Designing a minibinder for a Reichenbachiella DUF4924 domain-containing protein

Target sequence: MTEQSNNISEYIISIYRKEDLMRAYHFDLEKFGTQVINFFPISDKEKLAEVNHYEEFMQQMKDQGIEEKGHLEEVNELVRTLSKLHDQLKADDENYYGVYQKALPFIENNMSHAKGAIRDEIQICLNGIYGFLLLKIAERIIEPEDQTMVDRFGDLLSLLSFKYEEMKGAN

Starting binder: MRRRLRALRLSPDSSSRRLILAFFLDGENVDEILRMSDEAVDELIEDLQKALEPAVEDFAESFGIKVR

All structures and effects on binding described here were computed, not measured.

1. Leu5Ala, Glu32Lys and Arg68Asn left predicted affinity about level, and the starting design remained the incumbent. Ala5 gave up the leucine's contacts with target Glu10, Ile129 and Leu157, while Lys32 moved from target Pro41 to Ile42. At the binder's C-terminus, Asn68 lost the salt bridge to target Glu143. Either these contacts mattered little, or a new hydrogen bond from binder Arg35 to the target's Pro41 backbone helped offset them.

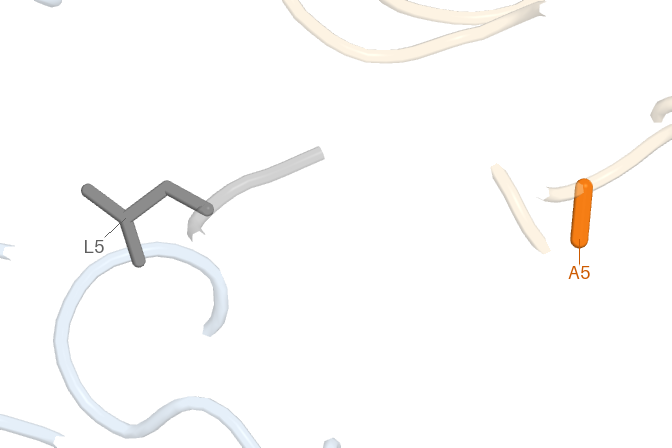
Leu5Ala, with no target residue near enough to draw; close-ups show old side chains in gray, new ones in orange and target residues in blue. Each close-up shows one of several predicted models, with close polar atoms joined by dashes; the text follows the consensus of the predictions, so the two can differ.

2. With Leu5Val, Ile20Val and Leu44Lys, predicted affinity was essentially unchanged, and the incumbent stayed. Val5 had no stable contact, but binder Leu8 took over its former partners, which suggested an adaptable N-terminus. Val20 still lay against target Lys136 and Ile137. Lys44 lost target Val36 but kept Phe39 and hydrogen-bonded to the Gln35 backbone, as suits a greasy stem with a polar tip.

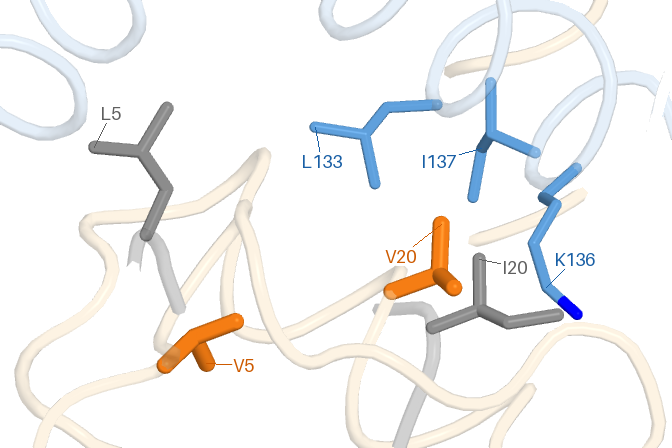
Leu5Val and Ile20Val, shown with target Leu133, Lys136 and Ile137.

3. Arg3Met, Pro12Tyr and Ala51Ser brought a large predicted loss and were dropped. In the incumbent, Arg3 had engaged target Ser158 and Phe162, Pro12 had met Lys136 and Gln147, and Ala51 had sat against Ala24 and Tyr25. The variant could not be placed reliably, so there were no new contacts to explain the result.

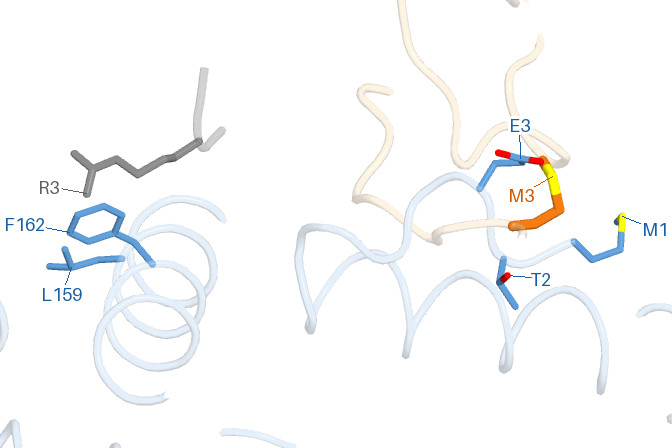
Arg3Met laid onto the earlier pose, near target Met1, Leu159 and Phe162.

4. Predicted affinity was lower with Arg6Tyr, Leu21Trp and Val67Glu, which were not kept. Locally, they looked reasonable: Tyr6 retained a backbone hydrogen bond to target Glu10, though not the arginine's packing, Trp21 leaned more fully on target Ile137, and Glu67 turned a contact with target Arg140 into a salt bridge. However, binder Leu10 and Ser11 let go of target Lys136, and binder Arg17 stopped packing against target Glu139, perhaps outweighing the additions.

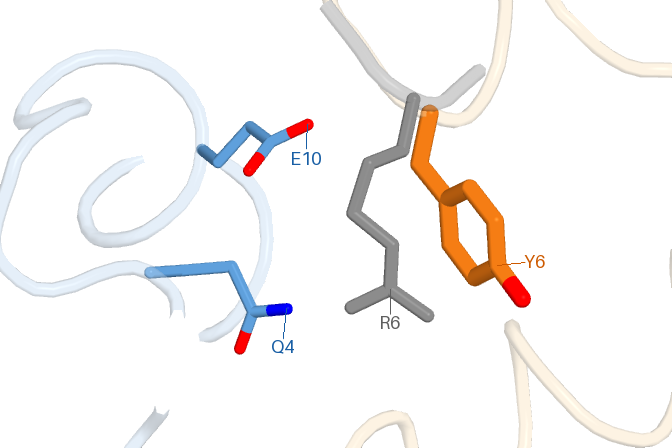
Arg6Tyr beside target Gln4 and Glu10.

5. Arg35Asn, Leu48Tyr and Phe63Ala were set aside after a large predicted loss. In the binder's third helix, Phe63 had nestled among target Asn110, Ile124, Asn127, Gly128 and Met149, whereas alanine only grazed that region. Removing the ring was a plausible cause, though not an isolated one, since Tyr48 also traded target Tyr25 for Leu21 and Val36 while keeping Ile137. Neither residue at binder position 35 made steady contact.

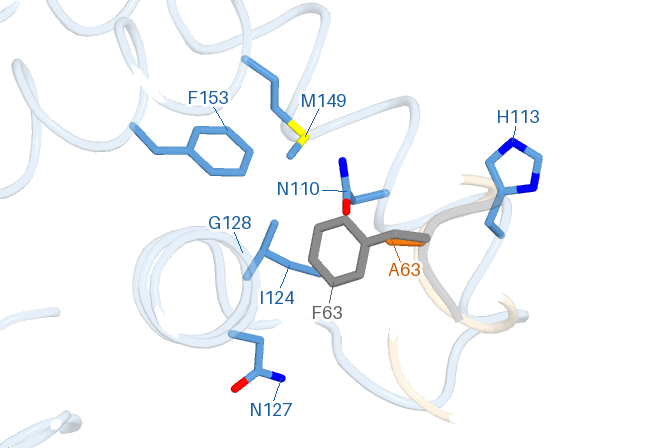
Phe63Ala among target Asn110, Ile124, Asn127, Gly128 and Met149.

6. Leu8Tyr, Phe24Asn and Gly27Lys gave a predicted loss, leaving the incumbent in place. Tyr8 added hydrogen bonds to target Gly154 and Asp155, and position 27 stayed clear of the target. In the binder's first helix, Phe24 had covered target Arg17, Leu21, Leu133, Leu134 and Ile137; asparagine packed only against Leu133 and Ile137. A small amide was probably a poor cover for this largely hydrophobic patch.

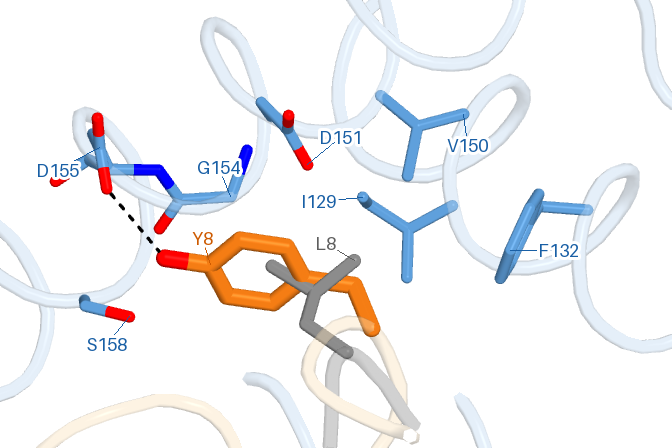
Leu8Tyr with target Val150, Asp151, Gly154 and Asp155.

7. Predicted affinity fell sharply with Ser14Lys, Glu28Lys and Leu48Gly, and the set was discarded. Previously unengaged, position 28 now formed a salt bridge to target Glu50, while position 14 lost a faint contact with target Lys136. Gly48 abandoned the leucine's packing against target Tyr25 and Ile137. Glycine both leaves a cavity and tends to destabilize helices, making it the likeliest culprit.

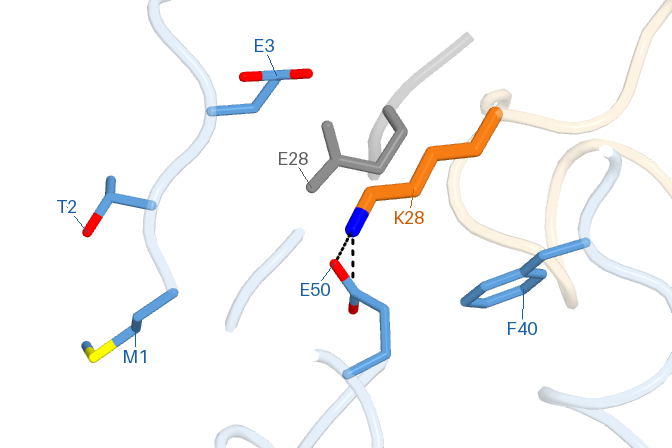
Glu28Lys with target Phe40 and Glu50.

8. Arg4Lys, Leu5Val and Arg35Lys made no appreciable difference to predicted affinity and were not adopted. Lys4 switched the salt bridge from target Asp151 to Asp155. Val5 kept target Glu10 and gained a backbone hydrogen bond to Ser158, but lost Ile129 and Leu157. Position 35 remained unengaged. Again, the binder's N-terminus seemed able to swap partners at little cost.

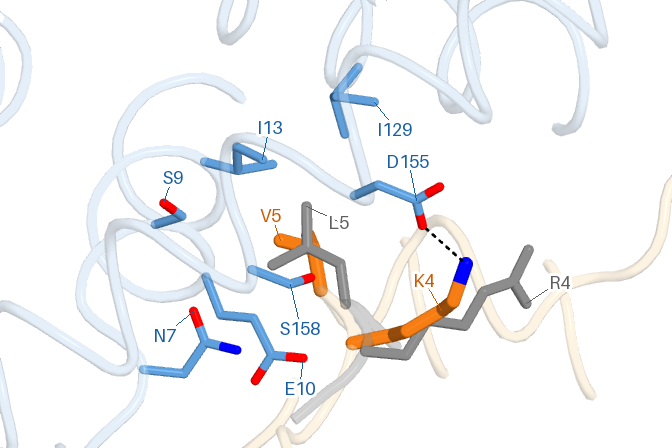
Arg4Lys and Leu5Val near target Glu10, Ile129, Asp155 and Ser158.

9. Leu5Val, Asp13Arg and Leu21Glu lowered predicted affinity, so the incumbent held. Val5 made the same contacts as in round 8 and had been tolerated before, which pointed toward the other changes. Arg13, like the aspartate, only brushed target Lys136, and Glu21 lost the leucine's light contact with target Ile137. A charge near that hydrophobic surface may have been unfavorable, but the contacts did not settle the matter.

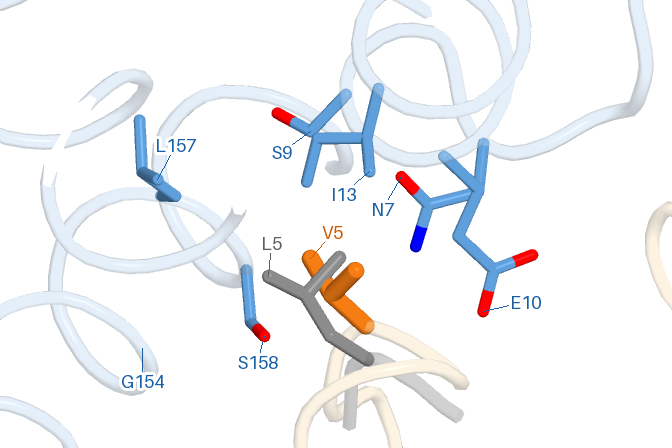
Leu5Val near target Glu10, Leu157 and Ser158.

10. Leu10Ser, Asn29Met and Asp47Asn produced a predicted gain and became part of the incumbent. Ser10 released target Lys136, but Met29, in the second helix, reached target Phe40 and Ile42, where asparagine had made no steady contact. Binder Met36 and Leu44 also closed onto Phe40. Unlike the loosely placed aspartate, Asn47 packed against target Gln35 and hydrogen-bonded to its backbone, where an amide can act as a donor. Better coverage of this region plausibly explained the gain.

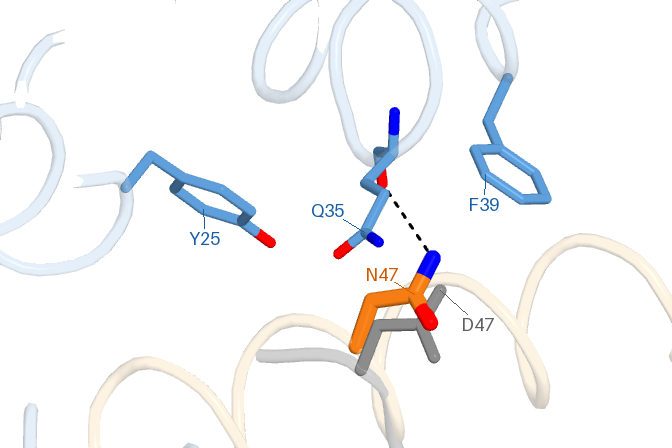
Asp47Asn with target Tyr25, Gln35 and Phe39.

11. Predicted affinity rose with Leu8Ile, Leu25Phe and Val67Leu, and all were carried forward. Ile8 lost what had become marginal contacts with target Phe132 and Leu133, while Phe25 and Leu67 kept their predecessors' partners, target Phe40 and Arg140. The pose shifted, bringing binder Phe23 onto target Ile137 and binder Ile33 onto target Pro41, and breaking the salt bridge from binder Arg17 to target Glu139. The larger side chains may have fitted better, but the contacts singled out no cause.

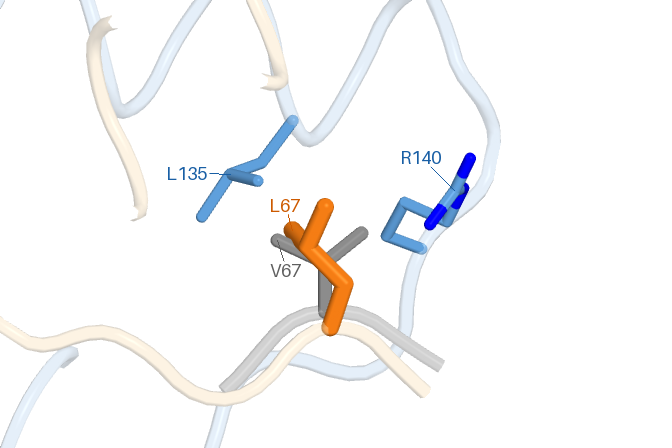
Val67Leu beside target Leu135 and Arg140.

12. A large predicted loss followed Ala51Lys, Leu67Glu and Arg68Asp, and none was retained. In a shifted pose, Lys51 added target Ala24 to the alanine's contact with Tyr25, but brought its positive charge close to target Lys31. The acidic tail disengaged: Glu67 left target Arg140, and Asp68 lost the arginine's backbone pairing with target Ile141 and salt bridge to Glu143. Since neutral Asn68 had been tolerated in round 1, repulsion may have mattered more than the missing bridge.

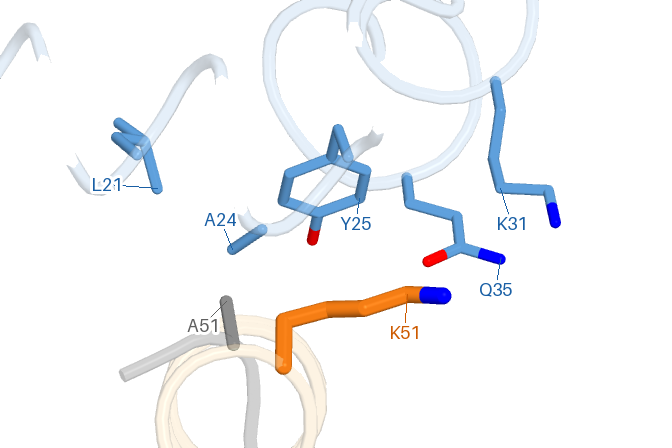
Ala51Lys near target Ala24, Tyr25 and Lys31.

13. Pro12Tyr, Phe23Gln and Ala55Ser gave higher predicted affinity, and this variant took over as the incumbent. Ser55 kept the alanine's packing against target Leu134 and turned its contact with Asp20 into a hydrogen bond, a good use of a small hydroxyl. Gln23 surrendered most of the ring's contacts with target Leu133, Lys136 and Ile137, but the pose shifted, restoring the salt bridge from binder Arg17 to target Glu139 and binder Phe24's backbone hydrogen bond to target Arg17. Position 12 made no stable contact either way. The serine, the reseating or both may have helped.

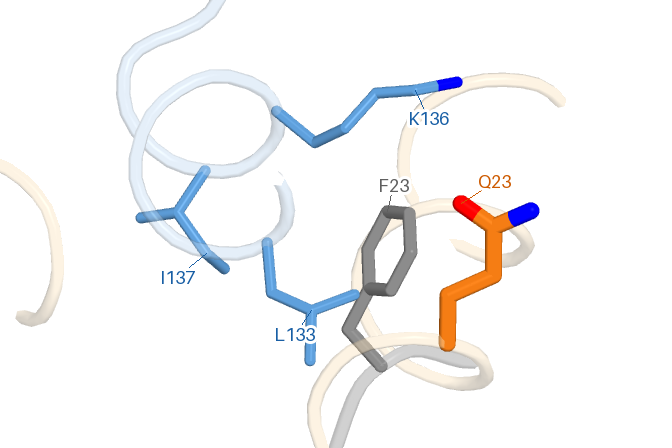
Phe23Gln with target Leu133, Lys136 and Ile137.

14. With Gln23Glu, Met36Phe and Arg68Glu, predicted affinity was much lower, and the incumbent stood. Glu23 engaged more than glutamine had, packing against target Leu133 and Ile137 and forming a salt bridge to Lys136, but the pose moved and the bonds restored in round 13 disappeared. Phe36 kept target Pro41 but lost the flexible methionine's contacts with Phe39 and Phe40. Glu68 detached from target Ile141 and Glu143, echoing the aspartate in round 12.

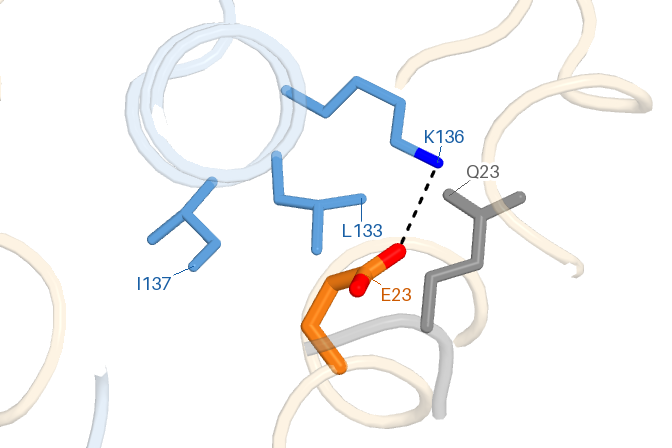
Gln23Glu with target Leu133, Lys136 and Ile137.

15. Arg9Lys, Ala40Asp and Glu43Lys yielded neither a clear predicted gain nor a loss, and were left behind. Position 9 stayed off the target. Asp40 rested on target Phe39, which alanine had only skimmed, and Lys43 packed there as glutamate had. That indifference to charge suggested an exposed edge of the interface.

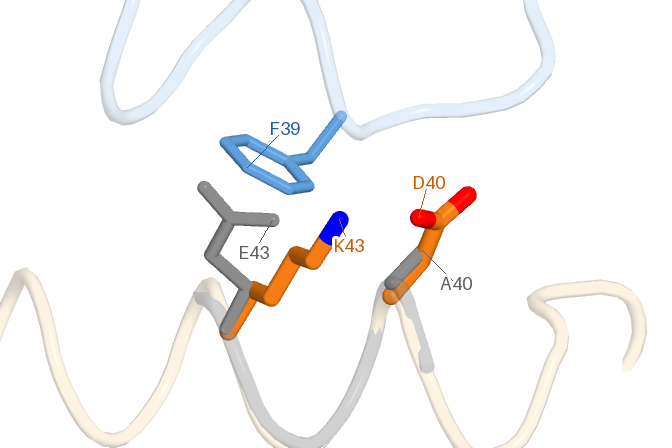
Ala40Asp and Glu43Lys around target Phe39.

16. Gln23Phe, Arg35Glu and Ile65Phe caused a large predicted loss and were rejected. No dependable pose emerged, so any explanation was tentative. Phe23 restored the ring removed in round 13, where glutamine only brushed the target. Glu35 could not donate the hydrogen bond that arginine now made to the target's Pro41 backbone, and Phe65 may have crowded isoleucine's place against target Leu135 and Asp146.

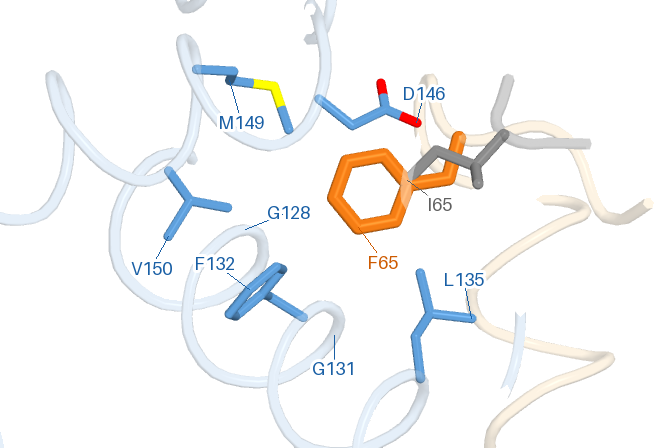
Ile65Phe near target Phe132, Leu135, Asp146 and Met149.

17. Phe24Leu, Glu32Leu and Arg35Tyr led to a predicted loss and went no further. Leu32 added target Phe40 to the existing contacts with Pro41 and Ile42, while Tyr35 lost the hydrogen bond and most packing at Pro41. Leu24 held on to target Arg17 but no longer reached Leu21, Tyr130, Leu133 or Ile137. Taken with round 6, this suggested that position 24 needed the ring's breadth as well as its hydrophobicity.

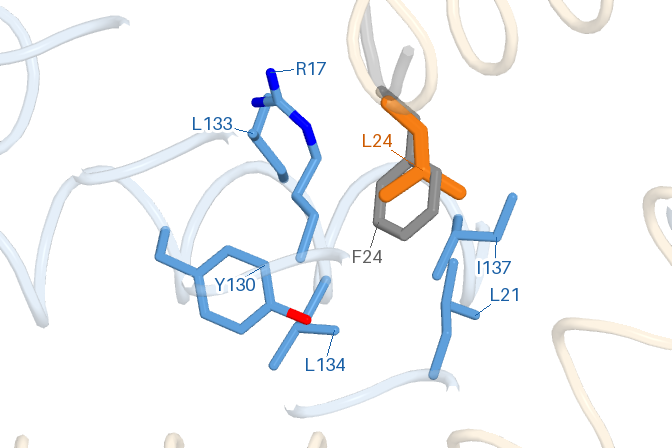
Phe24Leu with target Arg17, Leu21, Tyr130, Leu133 and Ile137.

18. Predicted affinity dropped steeply with Phe24Tyr, Leu44Arg and Phe59Tyr, and the incumbent survived. The variant had no trustworthy pose. Phe24 had filled its hydrophobic patch and Phe59 had lain against target Gly128, Gly131 and Leu135, so either site may have lacked room for a hydroxyl. Arg44 replaced a leucine touching target Val36, Phe39 and Phe40, although lysine there had been tolerated in round 2.

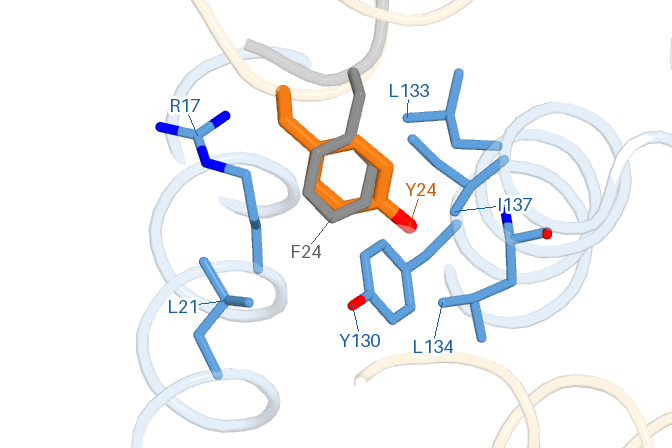
Phe24Tyr laid onto the earlier pose, among target Arg17, Leu21, Tyr130, Leu133 and Ile137.

The best design came from round 13 and combined the changes of rounds 10, 11 and 13. Its interface was confidently modelled, and its predicted affinity was far higher than the starting binder's.

Final binder: MRRRLRAIRSSYDSSSRRLILAQFFDGEMVDEILRMSDEAVDELIENLQKALEPSVEDFAESFGIKLR

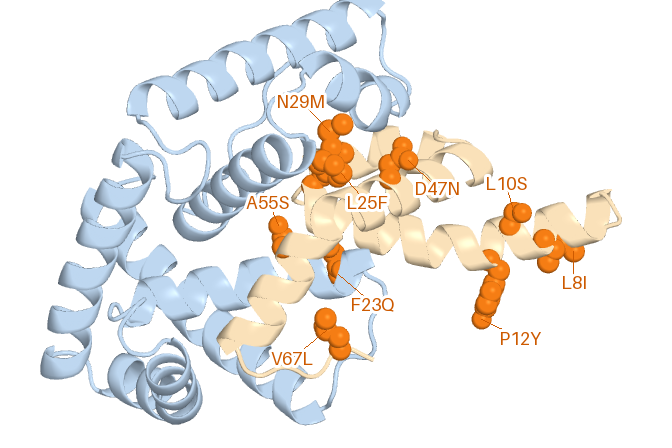
The final complex, with the target pale blue, the binder pale orange and side chains that differ from the start as orange spheres.

Changes always came in groups, so preferences at single positions remain inferences. The predictions favor a hydrophobic center: binder Phe24 over target Leu21, Tyr130, Leu133 and Ile137, Leu48 beside target Ile137, and Phe59 and Phe63 on the flat surface around target Gly128. Around target Phe39, Phe40 and Pro41, they favor nonpolar side chains such as binder Phe25, Met29 and Met36.

At the margins, they favor well-placed polar groups: binder Asn47 and Arg35 at the target's Gln35 and Pro41 backbones, Ser55 at target Asp20, and Arg17 at target Glu139, with glutamine at binder position 23. Binder positions 4, 5, 9, 40 and 43 appear forgiving. The predictions discourage shrinking the central side chains or adding hydroxyls to their rings, replacing Ala51, and making the binder's C-terminus acidic near target Glu143. They also suggest that a new salt bridge is worth little if the surrounding packing is lost.